Reshaping a minibinder against a DUF1905 protein

An arginine reaches out from a loop of the target, a DUF1905 domain-containing protein from Micrococcales, offering both a positive charge and a long side chain to lean on. Our starting design, an 88-residue minibinder, meets it with its second helix.

Target sequence: MVTYVNPGPIEYEGVLERSDVVNASAYIPFPFDVKELFGVTGRVPVIARFDDVEYRGSLVSYGGPHRMLMLKEIREQLGKHPGDSVRVRIELDTAQRTVELAADVAQAFTTGGVTDTFRGFSYSAQREYNGWIEEAKRPQTRLSRIDKAVALLSEGKRLR

Starting binder: NKFSKKEVDEVISSLSEEAEDEDIDVEELLNKISKEVKKYFKTNPELSKVLAQALHKLMEENMRNGNITYKKLKKFIKKLIKELKKLK

Here is the predicted structure of the unmutated complex.
Amino acid sequence: MVTYVNPGPIEYEGVLERSDVVNASAYIPFPFDVKELFGVTGRVPVIARFDDVEYRGSLVSYGGPHRMLMLKEIREQLGKHPGDSVRVRIELDTAQRTVELAADVAQAFTTGGVTDTFRGFSYSAQREYNGWIEEAKRPQTRLSRIDKAVALLSEGKRLR
Amino acid sequence: NKFSKKEVDEVISSLSEEAEDEDIDVEELLNKISKEVKKYFKTNPELSKVLAQALHKLMEENMRNGNITYKKLKKFIKKLIKELKKLK
């Protein structure tokens, strides 16, 4: 488990740069001391805002200063290219990852007495159950998968 | 290079153990790969570059979807191991 210092929101103007490591990619440099601000030298999970667009990302190092990936879709949305200036706001992403269940699934798990068992699994295991249920295209298949999930959870088993 | 091959084997071994962990989490995998990229940046640039490309791809998928299943993470790890074996 990695423990981060939370410095609060950080705002600056960054310049979009073409990646020298990954082809056809662009990054925004982070010009501050990550160890001083966040207490770590590695990846920092962040909520980033570029101009008016917000998303969850990472501060990462490819051997040099930390930087943030700017997805092609986001660059196109902003009308930005390498060399352009971008207003940046960053916050440490402190949210515990939880799997949001649809109301019918949550009710079935409550009725089956398996909610605590489900929440006791790792995030990845919870996501696998939920993803499997939500992949069902037909209502009958969805209901069958919910019933099977309750049965497996009653046995303390994860989805295979 | 003998040292390069040994370091590749160590990374493959570590990732193989991660693929057997049914509780693997995308945040933990992102952190692990990022650490390995930084560790080898100076001493094994070819290894670091393959890991950096994998890190980039995983970050893109996580940012686009945010719902990466255990099965997809295991598959991603196995594909990364195949790419790493090309360095040997």
């Amino acid at each position: 488990m990695v423990t981060y210092v939370n410095p609060g929101p950080i705002e600056y103007e960054g310049v979009l740069e073409r990646s020298d490591v990954v082809n056809a990619s662009a990054y925004i440099p982070f010009p501050f001391d990550v160890k001083e601000l966040f207490g770590v030298t590695g990846r920092v999970p962040v909520i980033a805002r570029f101009d008016d667009v917000e998303y969850r990302g990472s501060l990462v190092s490819y051997g040099g200063p930390h930087r943030m990936l700017m997805l092609k879709e986001i660059r196109e949305q902003l009308g930005k290219h390498p060399g352009d200036s971008v207003r940046v706001r960053i916050e440490l992403d402190t949210a515990q990852r939880t799997v949001e269940l649809a109301a019918d699934v949550a009710q079935a798990f409550t009725t089956g007495g398996v909610t605590d068992t489900f929440r006791g699994f790792s995030y990845s295991a919870q996501r696998e159950y939920n993803g499997w249920i939500e992949e069902a295209k037909r209502p009958q298949t969805r209901l069958s998968r919910i019933d099977k999930a309750v049965a497996l959870l009653s046995e303390g088993k994860r989805l295979r | 290079n003998k040292f390069s091959k040994k370091e590749v084997d160590e990374v493959i071994s570590s990732l193989s153990e991660e693929a057997e962990d049914e509780d693997i989490d995308v945040e933990e995998l992102l952190n692990k790969i990022s650490k390995e990229v930084k560790k080898y940046f100076k001493t094994n640039p070819e290894l670091s570059k393959v890991l950096a490309q994998a890190l980039h791809k995983l970050m893109e998928e996580n940012m686009r979807n945010g719902n990466i299943t255990y099965k997809k993470l295991k598959k991603f790890i196995k594909k990364l191991i195949k790419e790493l074996k090309k360095l040997k």

That arginine is target Arg43. Nearby, the binder's third helix covers target Val60, Leu69 and Leu71, and both helices touch target Tyr62. All structures here are computed, and every verdict on binding is a prediction from a modeled interface, not a measurement. Each mutant is built on the current lead, the best design so far, and compared with it. Substitutions are always in the binder.

Problem: What happens with valine in place of Ile24 and arginine in place of Gln53?

Solution: The mutant ranks far worse. Originally, loop residue Ile24 only grazes target Ser124, and third-helix Gln53 grazes target Val21 and Val22. The mutant cannot be placed reliably on the target, so the cause is unclear.

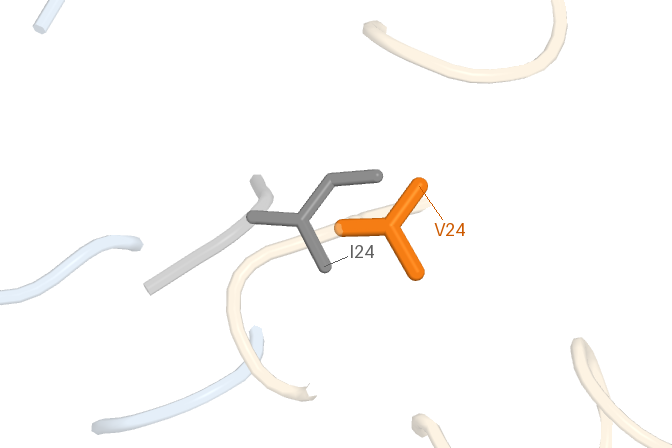
Valine in place of Ile24, with the old side chain gray and the new orange; target residues, blue in other close-ups, are too distant to draw. In every panel, a dashed line is a polar contact in that particular model; a bond that most other predictions lack is treated as absent in the text.

Problem: How about arginine in place of Asp21 and aspartate in place of Asn31?

Solution: Predicted binding is improved, and this becomes the current lead. On the second helix, Asn31's hydrogen bond to target Arg43 gives way to a salt bridge, a plausible source of the gain. Position 21 makes no lasting contact either way, but neighboring Glu22 gains contacts with target Lys157, Arg158 and Arg160, so either substitution may contribute.

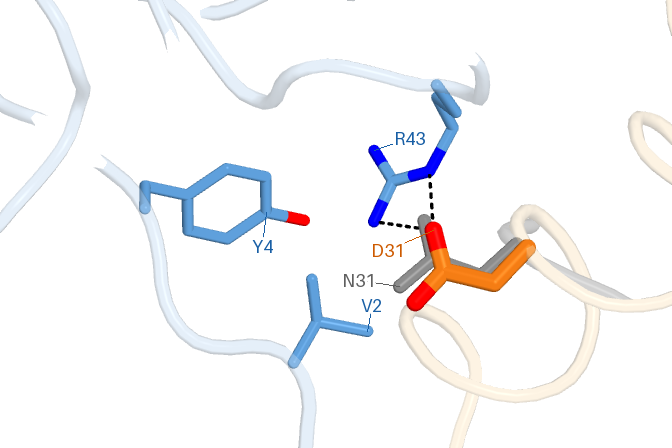
Aspartate in place of Asn31, with target Val2, Tyr4 and Arg43.

Problem: What comes of histidine in place of Ser34 and glutamine in place of Met63?

Solution: The pair is predicted to be harmful. Where serine only brushes the surface, His34 presses against target Gly42, Arg43 and Val60 and adds hydrogen bonds to the target backbone. Gln63 trades methionine's packing on target Leu69 for Gly57, and binder Glu22 loses its recent gains. Added contacts in one spot can accompany losses elsewhere.

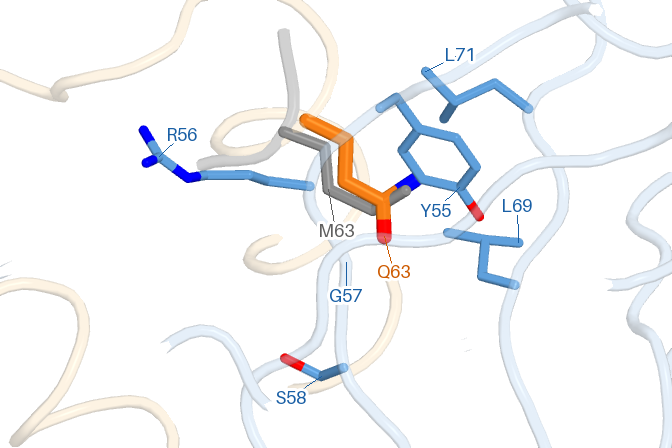
Glutamine in place of Met63, with target Tyr55, Gly57, Leu69 and Leu71.

Problem: What about isoleucine in place of Leu30 and alanine in place of Thr69?

Solution: Predicted binding is greatly reduced. Ile30 rests on target Arg43 just as leucine does, while Ala69 nearly loses threonine's contact with target Glu128. Binder Ile24 also loses a backbone hydrogen bond to target Arg158. These modest changes do not readily explain the drop.

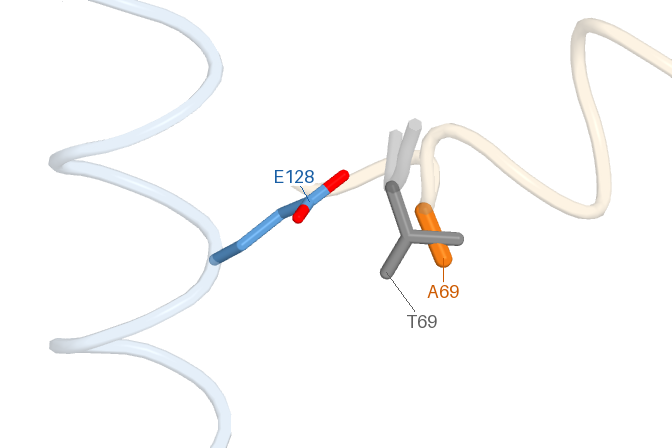
Alanine in place of Thr69, with target Glu128.

Problem: How does the binder fare with histidine in place of Glu27 and glutamate in place of Met59?

Solution: It is predicted to bind better, and both substitutions carry forward. His27 gives up a salt bridge to target Arg43 but hydrogen-bonds to it and lies against both Arg43 and Arg97. Met59 simply touches target Val60, whereas Glu59 hydrogen-bonds to the backbone and side chain of target Ser58 and contacts Leu69. This may anchor the third helix to the target's strand.

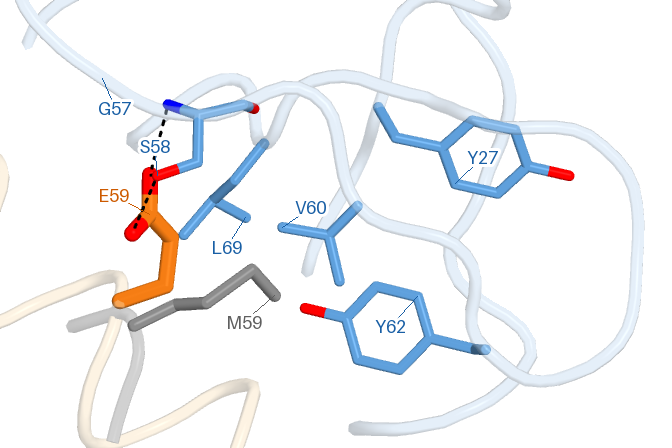
Glutamate in place of Met59, with target Ser58, Val60 and Leu69.

Problem: What follows from threonine in place of Ser34 and alanine in place of Glu59?

Solution: This mutant ranks far worse, and no trustworthy arrangement of the complex emerges. Alanine cannot supply glutamate's hydrogen bonds to target Ser58, a likely cost, although the extra bulk of Thr34 near target Arg43 may also matter.

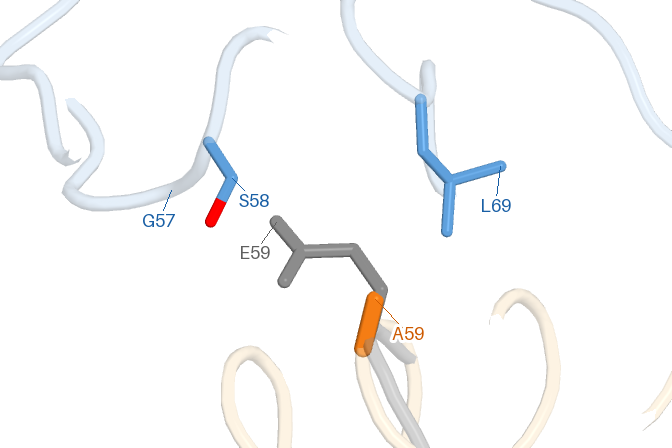
Alanine in place of Glu59, laid onto the earlier pose, with target Gly57, Ser58 and Leu69.

Problem: What is the effect of aspartate in place of both Glu28 and Glu60?

Solution: Predicted binding is sharply reduced. Previously unengaged, position 28 gains a salt bridge to target Arg97. However, Asp60 reaches only target Leu71, where glutamate also covers Leu69, and binder His56 loses its hydrogen bond to target Ser25. With charge preserved, side-chain length is the likely issue.

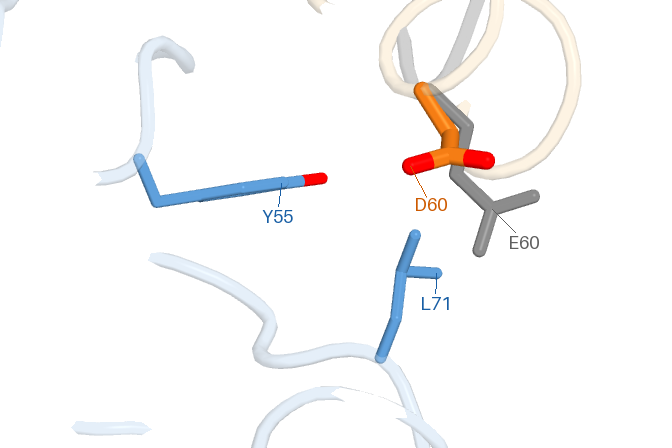
Aspartate in place of Glu60, the old binder laid onto the new pose, with target Tyr55 and Leu71.

Problem: And arginine in place of Asp25, with leucine in place of Val37?

Solution: Predicted binding is essentially unchanged, so the current lead stays. Arg25 settles against target Tyr123, which aspartate only skims. Leu37 meets target Tyr62 as valine does, suggesting that either hydrophobic side chain suits the ring.

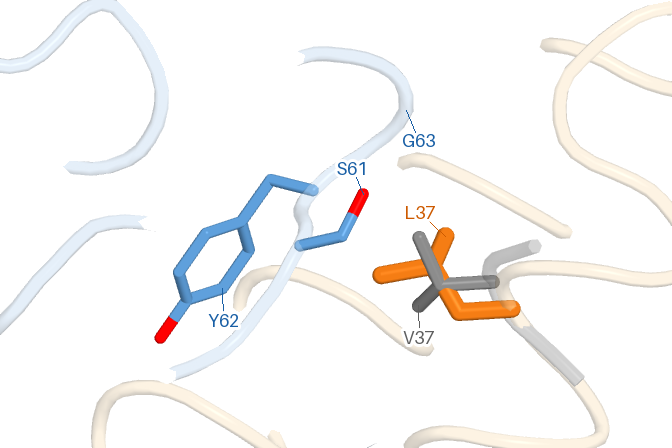
Leucine in place of Val37, with target Ser61, Tyr62 and Gly63.

Problem: What happens with tyrosine in place of Asn62 and glutamine in place of Met63?

Solution: The mutant ranks better and becomes the current lead. Asn62 hardly reaches target Ser58, but the new tyrosine lies on target Gly57, whose lack of a side chain may leave room for a ring. Gln63 replaces methionine's packing on target Leu69 with a hydrogen bond to its backbone, and contacts target Tyr55, Gly57 and Leu71. The binder shifts, its Asp23 and Asp25 forming salt bridges to target Arg127 and Arg97, respectively. Gln63 ranks worse when paired with His34 earlier, so its surroundings seem to matter.

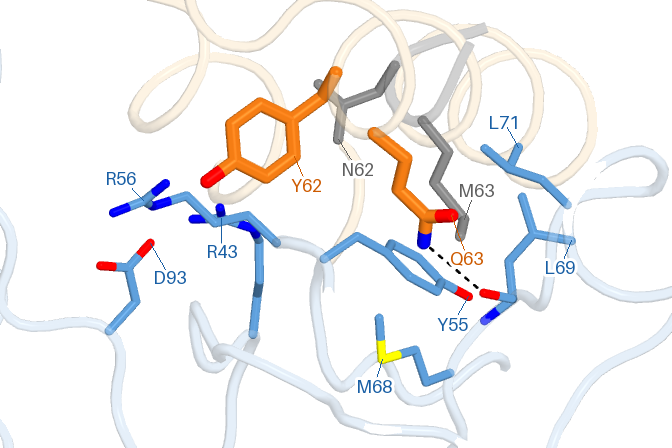
Tyrosine in place of Asn62 and glutamine in place of Met63, with target Tyr55, Arg56, Leu69 and Leu71.

Problem: How about alanine in place of Ser34 and glutamine in place of Glu60?

Solution: The pair is predicted to be harmless, but is not kept. Position 34 stays in marginal contact, and Gln60 covers target Leu69 and Leu71 like glutamate. Set beside the aspartate mutant, this suggests that reach matters more than charge at position 60.

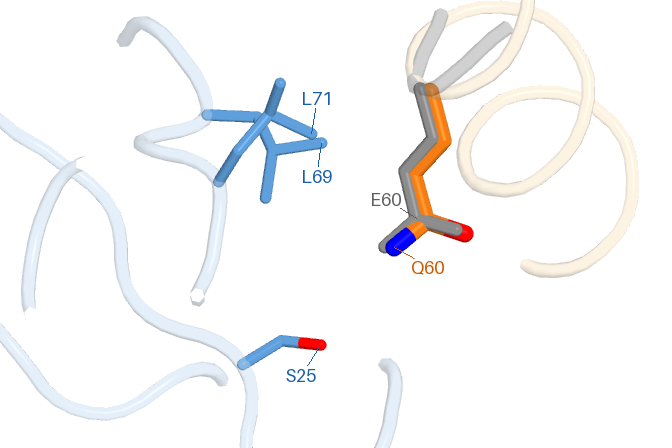
Glutamine in place of Glu60, with target Ser25, Leu69 and Leu71.

Problem: What comes of valine in place of Gln53 and proline in place of Thr69?

Solution: The mutant ranks about level with the current lead, which stays. Position 53 still grazes target Val21, while Pro69 loses a faint contact with target Glu100. The binder moves and sheds the salt bridges of its Asp23 and Asp25, hinting that these are dispensable.

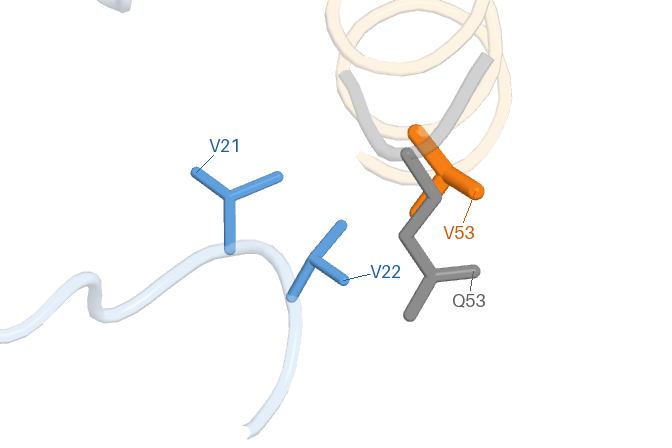
Valine in place of Gln53, with target Val21 and Val22.

Problem: What about aspartate in place of both Glu28 and Lys35?

Solution: Predicted binding is about the same, and neither is adopted. Position 28 switches its salt bridge from target Arg127 to Arg97, and Asp35 just reaches target Gly42, where lysine has no stable contact. Tolerance of Asp28 here points to Asp60 as the earlier liability, though the current lead has since changed.

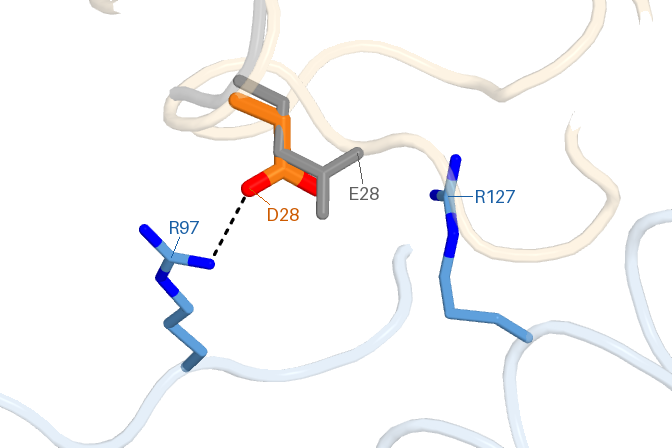
Aspartate in place of Glu28, with target Arg97 and Arg127.

Problem: How do lysine in place of Leu30 and methionine in place of Phe41 fare?

Solution: Together they are predicted to be very harmful. Lys30 still lies against target Arg43, but brings a positive charge that probably repels it. Met41 keeps phenylalanine's contact with target Gly63 but loses the ring of target Tyr62. The binder shifts, and either substitution could be responsible.

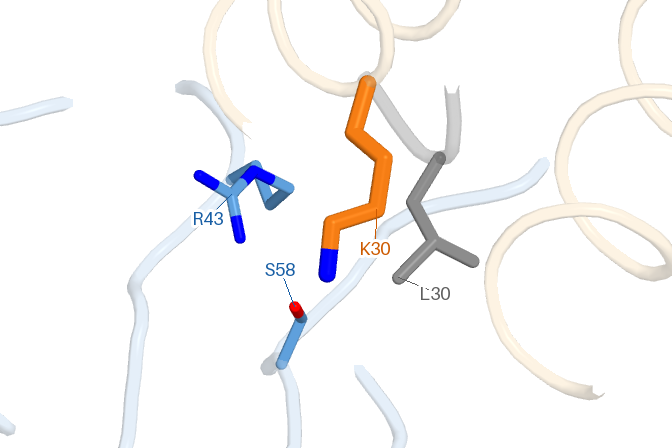
Lysine in place of Leu30, with target Arg43 and Ser58.

Problem: What follows from lysine in place of Arg64 and isoleucine in place of Thr69?

Solution: This mutant is predicted to bind worse. Lys64 preserves arginine's contact with target Leu71 and salt bridge to Glu73. Ile69 sits more firmly on target Glu100 than threonine does, but binder Asn67 loses its hydrogen bond to the backbone of target Thr98, a possible source of the decline.

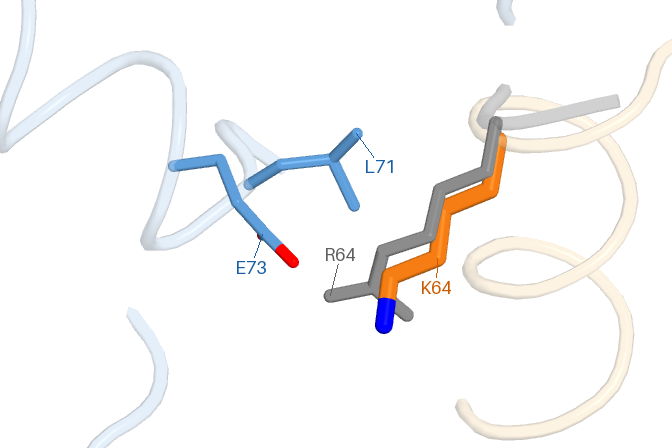
Lysine in place of Arg64, with target Leu71 and Glu73.

Problem: And methionine in place of Lys42, with valine in place of Ile68?

Solution: Predicted binding is effectively unchanged, and the current lead stands. Neither side chain at position 42 engages the target, and Val68 forfeits only a glancing touch on target Glu100, so there is apparently little to lose.

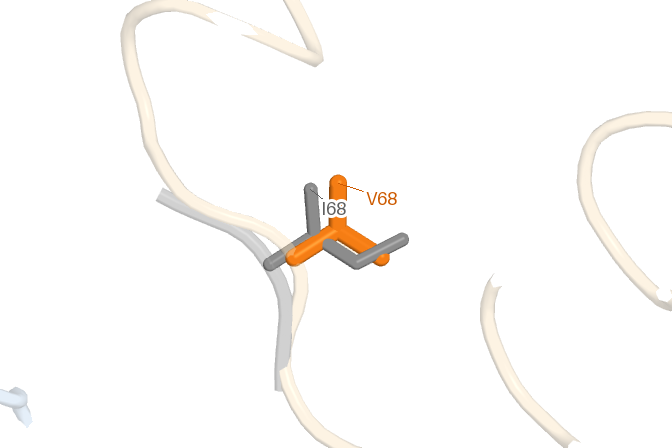
Valine in place of Ile68, with no target residue near enough to draw.

Problem: What happens with tyrosine in place of Leu30 and asparagine in place of Gln63?

Solution: The result ranks far worse. Tyr30 keeps contact with target Arg43 and adds Val60, while the shorter Asn63 loses target Gly57 and the hydrogen bond to Leu69's backbone. The binder repositions, perhaps from too much bulk at one site or too little reach at the other.

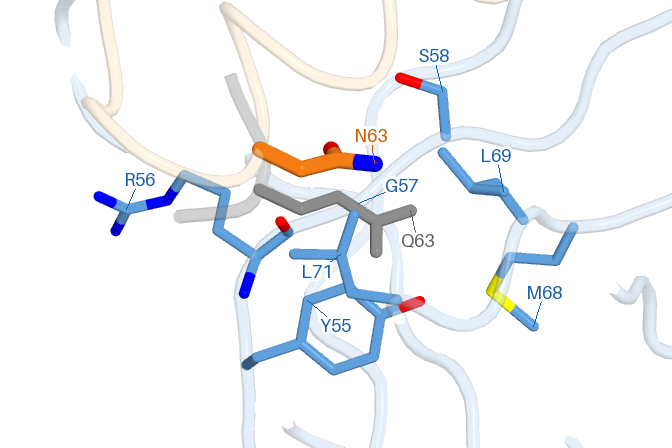
Asparagine in place of Gln63, with target Tyr55, Gly57, Leu69 and Leu71.

Problem: What is the effect of valine in place of Ala52 and arginine in place of the binder's Tyr62?

Solution: Predicted binding is greatly reduced. Val52 adds target Val21 to alanine's contact with target Tyr62. Arg62 still touches target Gly57 and gains a salt bridge to Asp93, but sits near the positive target residues Arg43 and Arg56. The binder shifts, and its Leu55 leaves target Val60 and Tyr62. Repulsion and lost packing plausibly outweigh the gains.

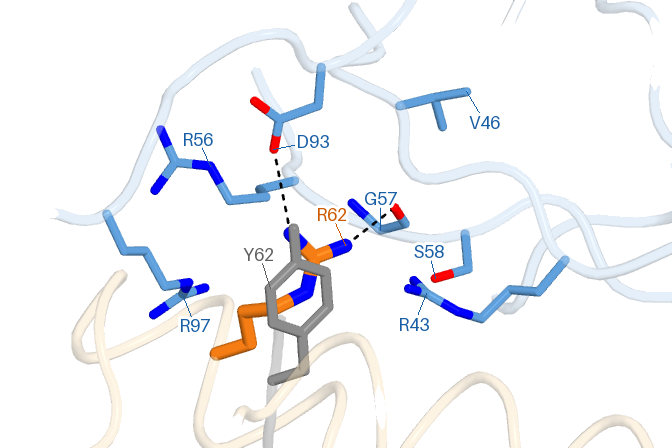
Arginine in place of binder Tyr62, with target Arg43, Arg56, Gly57 and Asp93.

The best design overall carries Arg21, His27, Asp31, Glu59, Tyr62 and Gln63. Its interface is modeled with confidence, and it is predicted to bind far better than the start.

Final binder: NKFSKKEVDEVISSLSEEAEREDIDVHELLDKISKEVKKYFKTNPELSKVLAQALHKLEEEYQRNGNITYKKLKKFIKKLIKELKKLK

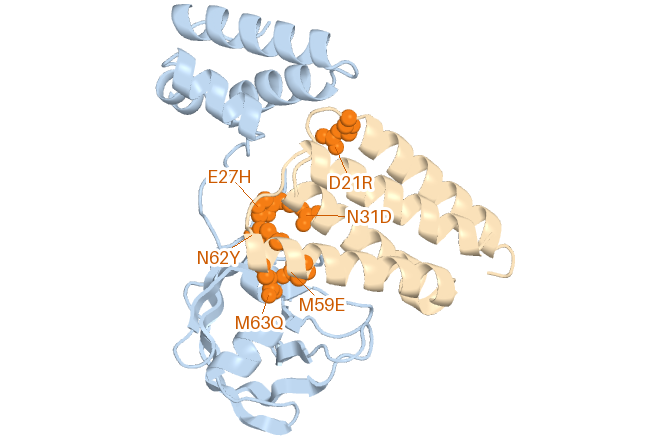
The final complex, with the target pale blue, the binder pale orange and side chains that differ from the start as orange spheres.

What does this target want? Substitutions come in pairs here, so single-position preferences are inferences. Around target Arg43, the predictions favor aspartate at binder position 31, histidine at 27 and leucine at 30. Around target Tyr62, they favor keeping the binder's hydrophobic Phe41, Ala52 and Leu55, with valine or leucine at 37. Along the target's strands, they favor glutamate at binder position 59 and glutamine at 63 for hydrogen bonds to the backbone, tyrosine at 62, and the reach of glutamate or glutamine at 60.

The predictions argue against positive charge at binder positions 30 and 62, close to target arginines, against reshaping Leu30, and against shortening the side chains at 59, 60 and 63.